# Side-chain substitutions in a minibinder against a Paracoccaceae endonuclease domain-containing protein

The starting design was an 80-residue helical minibinder that lay against a largely helical surface of its target, an endonuclease domain-containing protein from Paracoccaceae. All structures and effects on binding were computed, and none was measured.

Target sequence: MQQTDLSKSRARHMRKEITPAERALWSVLRNLRFKGLKVRRQVPIGPYIADFYCADHRLIIEADGSGHGSPRDAQRDQWLATQGFRVLRLWNQEVLTNLPGCLATITCHTPEH

Starting design: QLEDYSPREILRLIKKYGKKVTGDDVAAYEKRIRRLLKDDGISDDEILFLAMLVAIVQKAKGETLSDEQIVRFVRYLRRQ

Folding the sequences together gives this model.
């Protein structure tokens, strides 16, 4: 198996500095333990690195700095969907200015059952 | 009493009222919690989360929360 391209992609991603929005979002996600939600950071999934991943719901949560959705984002999201993952994309500005609303949205996507 | 909310009920309030809470509301509760519970050893990350929950529950009740209510509720939340 050719792990070289995946290892390079993961290495470049890991060298990126965490953004203020990612830090704020993590502070919320790590504290949802009373809901039983287990969220991991910087999770490799195929050729991509997910910002946050909740295995119990196969849910990827991503902070998005552009808010516009690029063709590359659409291609990645489509590939992830074919693998059974759901992607919840939250604008960085929404995270930074309306974190309680983001919490509400995340809670709606992670129902208890 | 705020301590009577089960975790399931708190999740319902988050879904219903989370988008009605402002960043200013949260910041005000962060400051109050930091002052009132300074000896409880609560990290900055946890204070932000607790402030959001306090703000959400306050929005649901529609009433001003006293310092005593906030302290009791925060300590209750931390036990969950």
């Amino acid at each position: 198996m050719q792990q070289t391209d995946l290892s390079k992609s993961r290495a470049r991603h890991m060298r990126k500095e965490i953004t203020p929005a990612e830090r704020a979002l993590w502070s919320v996600l790590r504290n949802l333990r009373f809901k039983g939600l287990k969220v991991r950071r910087q999770v490799p999934i195929g050729p991509y690195i997910a910002d946050f991943y909740c295995a119990d719901h196969r849910l990827i949560i991503e902070a998005d700095g552009s808010g516009h959705g690029s063709p590359r984002d659409a291609q990645r999201d489509q590939w992830l969907a074919t693998q059974g993952f759901r992607v919840l994309r939250l604008w960085n500005q929404e995270v930074l200015t309306n974190l309680p609303g983001c919490l509400a949205t995340i809670t709606c996507h992670t129902p208890e059952h | 009493q705020l301590e009577d909310y089960s975790p399931r009920e708190i999740l319902r309030l988050i879904k219903k009222y989370g988008k009605k809470v402002t960043g200013d509301d949260v910041a005000a509760y962060e400051k109050r919690i930091r002052r009132l519970l300074k000896d409880d050893g609560i990290s900055d990350d946890e204070i932000l989360f607790l402030a959001m929950l306090v703000a959400i529950v306050q929005k649901a009740k529609g009433e001003t929360l006293s310092d005593e209510q906030i302290v009791r509720f925060v300590r209750y939340l931390r036990r969950q």

Binder helix 1 ran from target F34 and K35 across the target's C-terminal helix to G101. Binder helix 3 met target V28, L32, F34, L99 and P100 through L48, F49 and M52, while its D45 formed a salt bridge with target R30. Each variant carried one substitution in the reference, meaning the best design at that point, and was compared with it.

## The helix 3 and helix 1 faces

M52Y replaced a helix 3 methionine that rested against target V28, L99 and P100. The predicted verdict was greatly reduced binding. The variant could not be placed reliably on the target, suggesting that this nonpolar patch had no room for a rigid, hydroxyl-bearing ring.

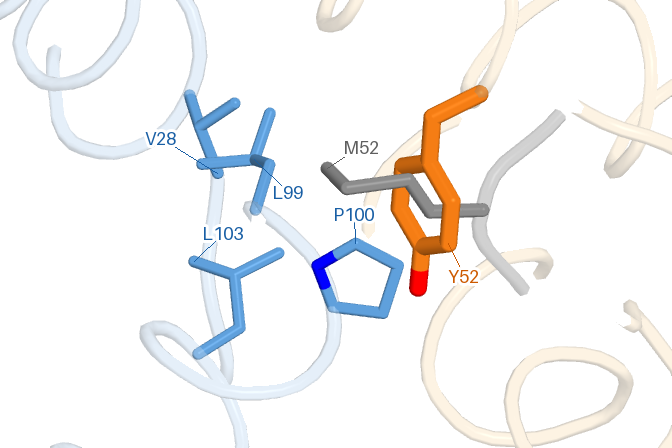
M52Y beside target V28, L99, P100 and L103, with the old side chain in gray, the new one in orange and target residues in blue. The close-ups each come from a single predicted structure, whose polar contacts are dashed; some don't hold up in repeat predictions, and the text doesn't count them.

K15V shortened a helix 1 side chain that lay along target T107 and C108. With K15V, the binder was expected to bind less avidly. No dependable binding arrangement emerged. Valine probably lacked the reach of lysine, and its β-branched shape is also less favorable in a helix.

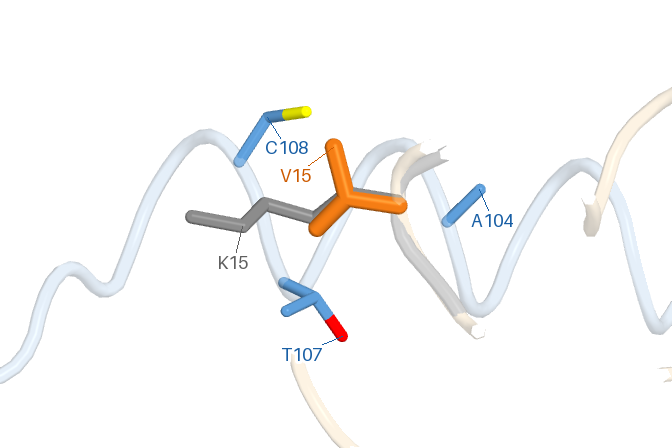
K15V overlaid on the reference pose, near target A104, T107 and C108.

I10R introduced a charge where a helix 1 isoleucine touched target F34. This variant was predicted to be a much weaker binder than the reference. Its position on the target was uncertain, but arginine was presumably a poor replacement for a compact hydrophobic group beside the ring. The starting design remained the reference.

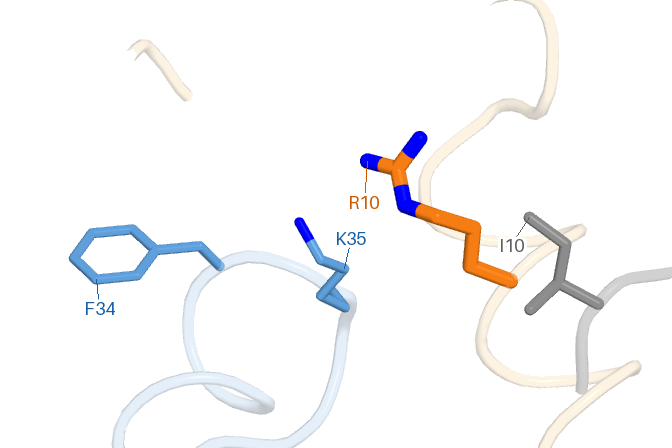
I10R beside target F34 and K35.

## The periphery and the salt bridge

G23Q added a side chain at a helix 2 position that had no consistent contact with the target. The computed verdict was greatly improved binding, and this variant became the reference. Q23 lay against target T97 and formed a hydrogen bond with the backbone of target L99. Glutamine apparently had the length and the polar tip to reach a main-chain group at the edge of the hydrophobic patch. Replacing glycine may also have steadied helix 2.

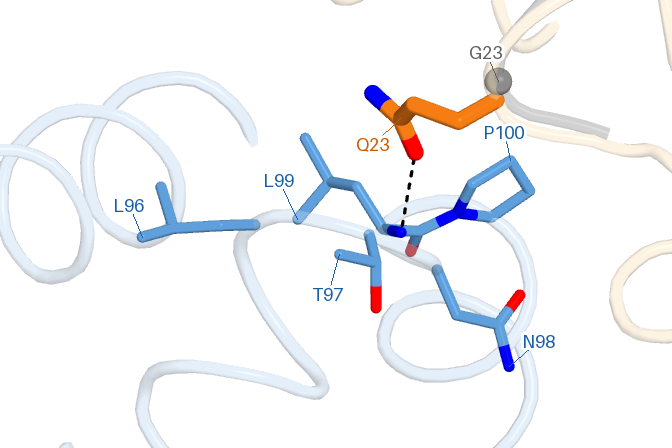
G23Q beside target L96, T97, N98, L99 and P100.

E63R reversed the charge of a binder loop residue that had no consistent contact with the target. With E63R, the binder was predicted to bind far less avidly. No reliable complex was obtained, and the contacts did not explain the loss. An effect on the binder's own fold or charge balance was possible.

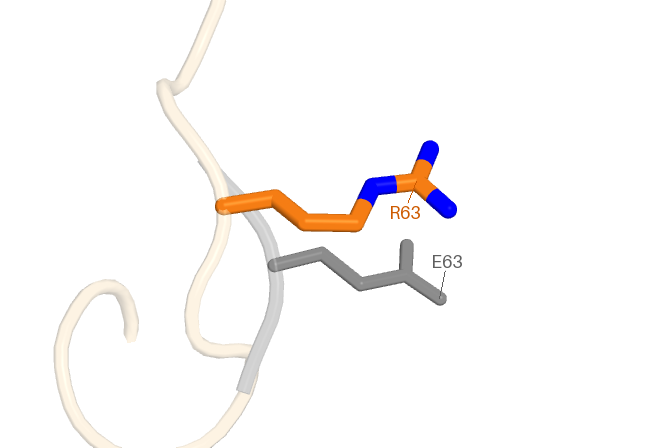
E63R, with no target residue close enough to be drawn.

D45R reversed the charge of the helix 3 aspartate that touched target S27 and paired with target R30. The variant was modelled as a much weaker binder than the reference. It had no well-defined placement, plausibly because an attractive ion pair had given way to two neighboring positive charges.

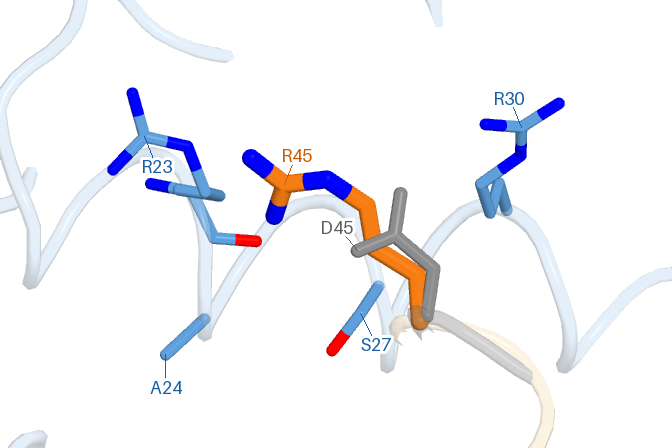
D45R overlaid on the reference pose, near target R23, A24, S27 and R30.

## Along helix 1 and the N-terminus

G18M placed a long side chain where a helix 1 glycine grazed target P100, G101 and A104. The predicted verdict was sharply reduced binding. The new contacts could not be established. Glycine's sparse contacts probably reflected a close approach of the two backbones, with little space for a side chain.

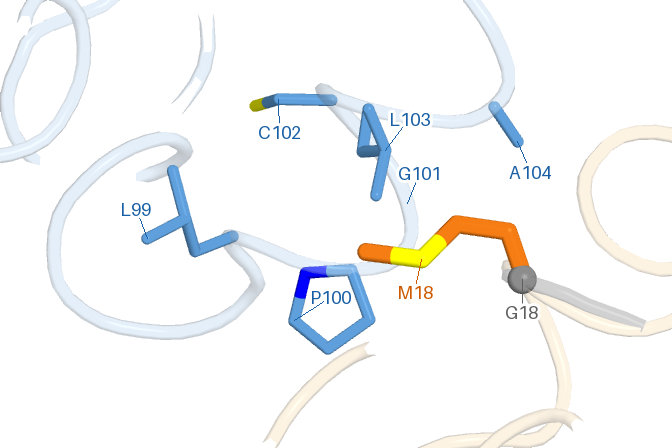
G18M overlaid on the reference pose, near target L99 through A104.

I14R exchanged a binder isoleucine that sat against target L103 and T107. With I14R, the binder was expected to hold the target far less tightly. No trustworthy pose resulted, consistent with the cost of burying a long, charged group in the middle of a mostly nonpolar interface.

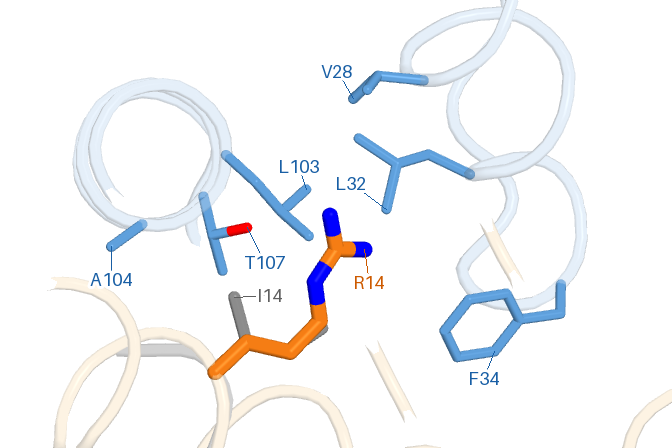
I14R overlaid on the reference pose, near target V28, L32, F34, L103, A104 and T107.

G18V put a shorter, branched side chain at the binder glycine bordering target P100, G101 and A104. The variant was computed to be a much weaker binder than the reference. It also lacked a settled position, which suggested that even valine was enough to hold the helices apart.

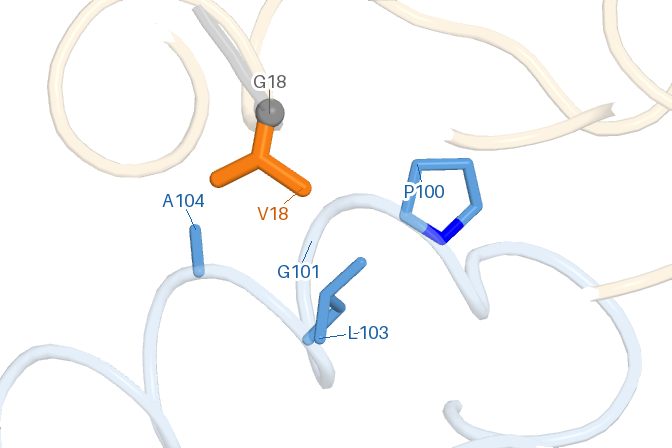
G18V overlaid on the reference pose, near target P100, G101, L103 and A104.

P7V replaced a proline at the start of helix 1 that only brushed target F34. The modelled verdict was greatly improved binding, and the reference thereafter carried both P7V and G23Q. V7 packed against F34, and contacts appeared elsewhere: binder D45 lay against its salt-bridge partner R30, binder F49 reached target L103, and binder Q80 met target F34. Valine probably covered the aromatic ring better and let the whole binder seat more closely.

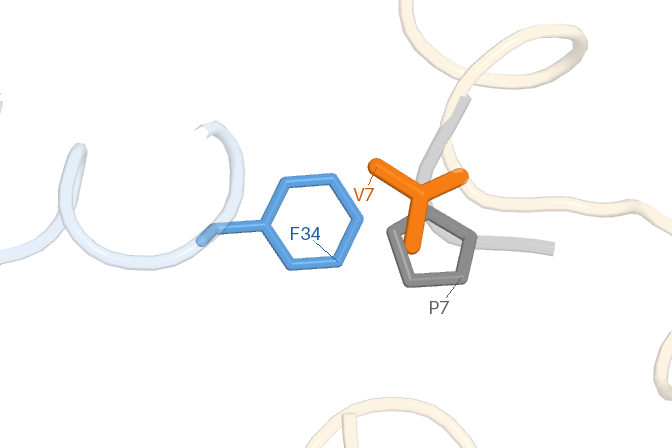
P7V beside target F34.

I14W enlarged the binder isoleucine that now contacted target L103, A104 and T107. With I14W, the binder was predicted to bind far less avidly. It adopted a different pose, in which W14 met target T97, N98, L99 and P100. The indole was presumably too large for the original site, and its new contacts did not appear to compensate.

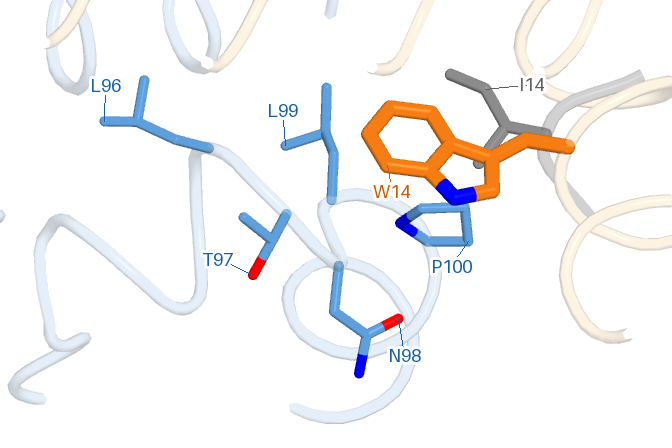
I14W near target L96, T97, N98, L99 and P100, with the reference binder overlaid on the new pose.

K16R exchanged one basic residue for another at a helix 1 position with no persistent target contact. The variant was essentially no different from the reference in predicted binding and was not retained. R16 did not engage the target either, so keeping the charge likely left little to alter.

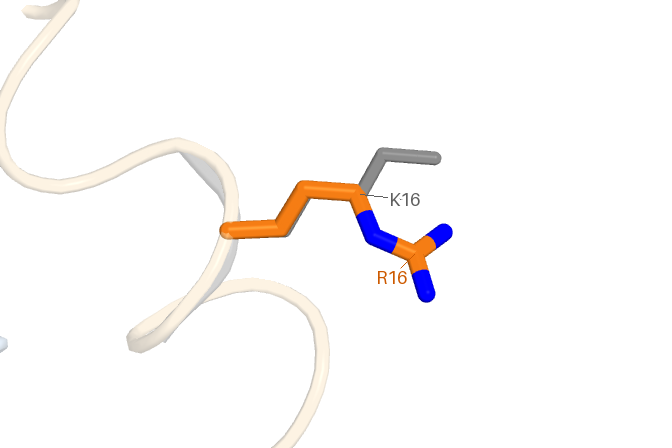
K16R, with no target residue close enough to be drawn.

K15V was made again, this time alongside P7V and G23Q, with the lysine still lying along target T107 and C108. The computed verdict was greatly reduced binding. The binder again could not be positioned with confidence. The contacts gained elsewhere apparently did not remove the need for a long side chain here.

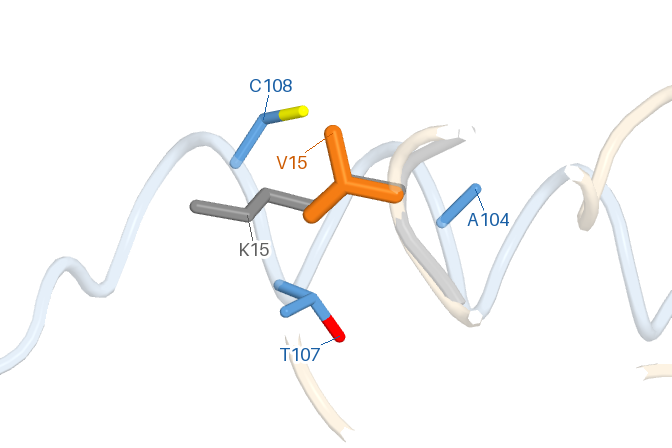
K15V overlaid on the reference pose, beside target A104, T107 and C108.

Q1G removed the side chain of the binder's first residue, which had no persistent target contact. With Q1G, the binder was expected to bind much as before, and the reference was kept. Glycine likewise made no lasting contact, as might be expected of a terminus outside the interface.

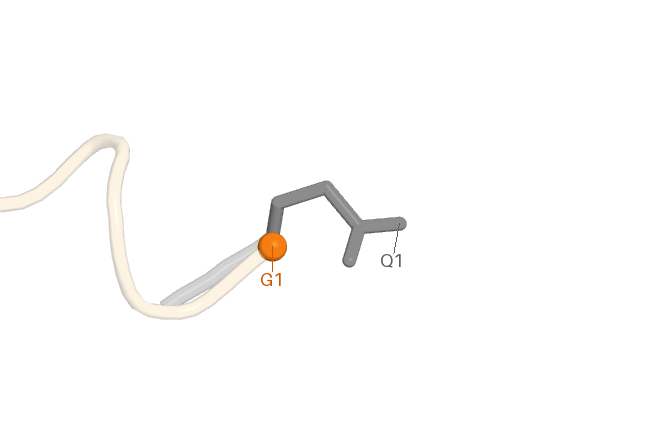
Q1G, with no target residue close enough to be drawn.

G18L replaced the binder glycine whose backbone, in this reference, was hydrogen-bonded to that of target G101. The variant was predicted to be a much weaker binder than the reference. As with methionine and valine, no credible arrangement was found. Leucine and methionine both suit helices, so crowding was the simplest explanation common to all three.

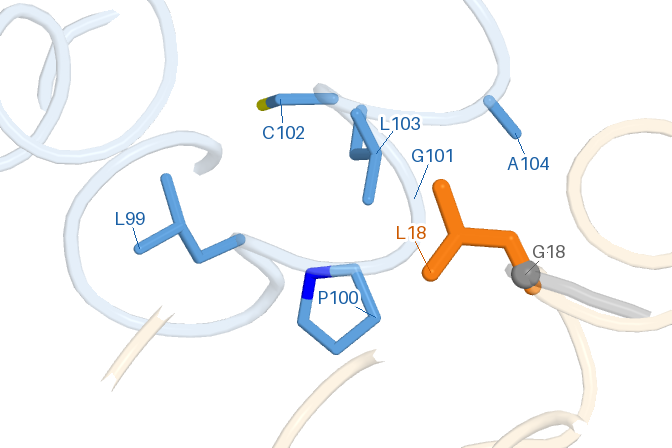
G18L overlaid on the reference pose, near target L99 through A104.

## The hydrophobic center of helix 3

M52I introduced a branched side chain where the binder methionine touched target V28, L99, P100 and L103. The predicted verdict was essentially unchanged binding, and methionine was kept. I52 contacted only L99 and P100, while binder I14 lost target T107 and binder F49 lost target L103. Taken with M52Y, this suggested that the site tolerated an aliphatic residue of similar size, even with less extensive packing, more readily than a large polar ring.

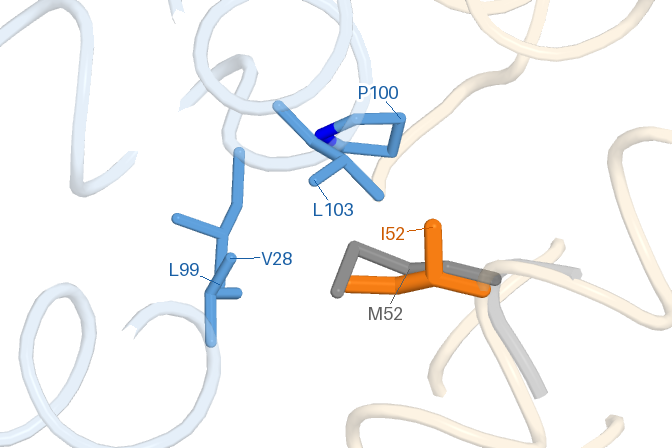
M52I beside target V28, L99, P100 and L103.

F49Y added a hydroxyl to the binder ring lodged among target N31, L32, F34 and L103. With F49Y, the binder was modelled as binding far less avidly, and the reference stood. Y49 touched target V28, N31 and L32 but no longer F34 or L103. Binder V7, I10 and L11 all lost F34 as well, while binder V7, I14 and K19 gained target K35, L32 and A104, respectively. The hydroxyl was probably hard to accommodate, forcing a rearrangement that broke up the cluster around F34.

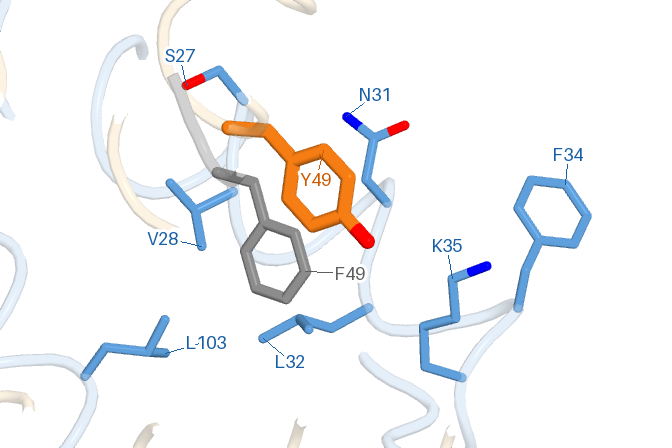
F49Y among target S27, V28, N31, L32, F34, K35 and L103.

## The interface as a whole

The best design carried P7V and G23Q and was predicted to bind far better than the starting design, with a confidently modelled interface.

Final design: QLEDYSVREILRLIKKYGKKVTQDDVAAYEKRIRRLLKDDGISDDEILFLAMLVAIVQKAKGETLSDEQIVRFVRYLRRQ

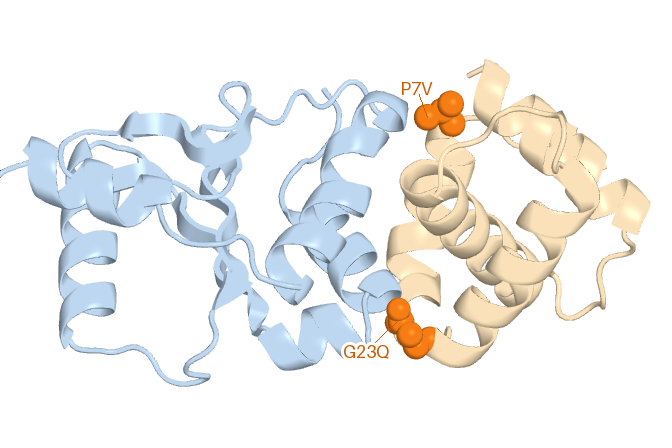
The final complex, with the target in pale blue, the binder in pale orange and the side chains that differ from the start as orange spheres.

The predictions favored a nonpolar enclosure for target F34, supplied by binder V7, I10, L11, F49, L53 and L77, with Q80 alongside. Against the target's C-terminal helix, they favored a medium-sized aliphatic residue at binder position 14, the long lysine over valine at 15, glycine at 18, and methionine or isoleucine at 52. Polar contacts flanked this core, with binder Q23 reaching the backbone of target L99 and the acidic binder D45 pairing with target R30.

The predictions disfavored arginine at binder positions 10, 14 and 45, tryptophan at 14, tyrosine at 49 or 52, and every side chain tried at 18. Away from the interface, Q1G and K16R were tolerated but E63R was not, so a lack of target contact did not guarantee that a position was free to change.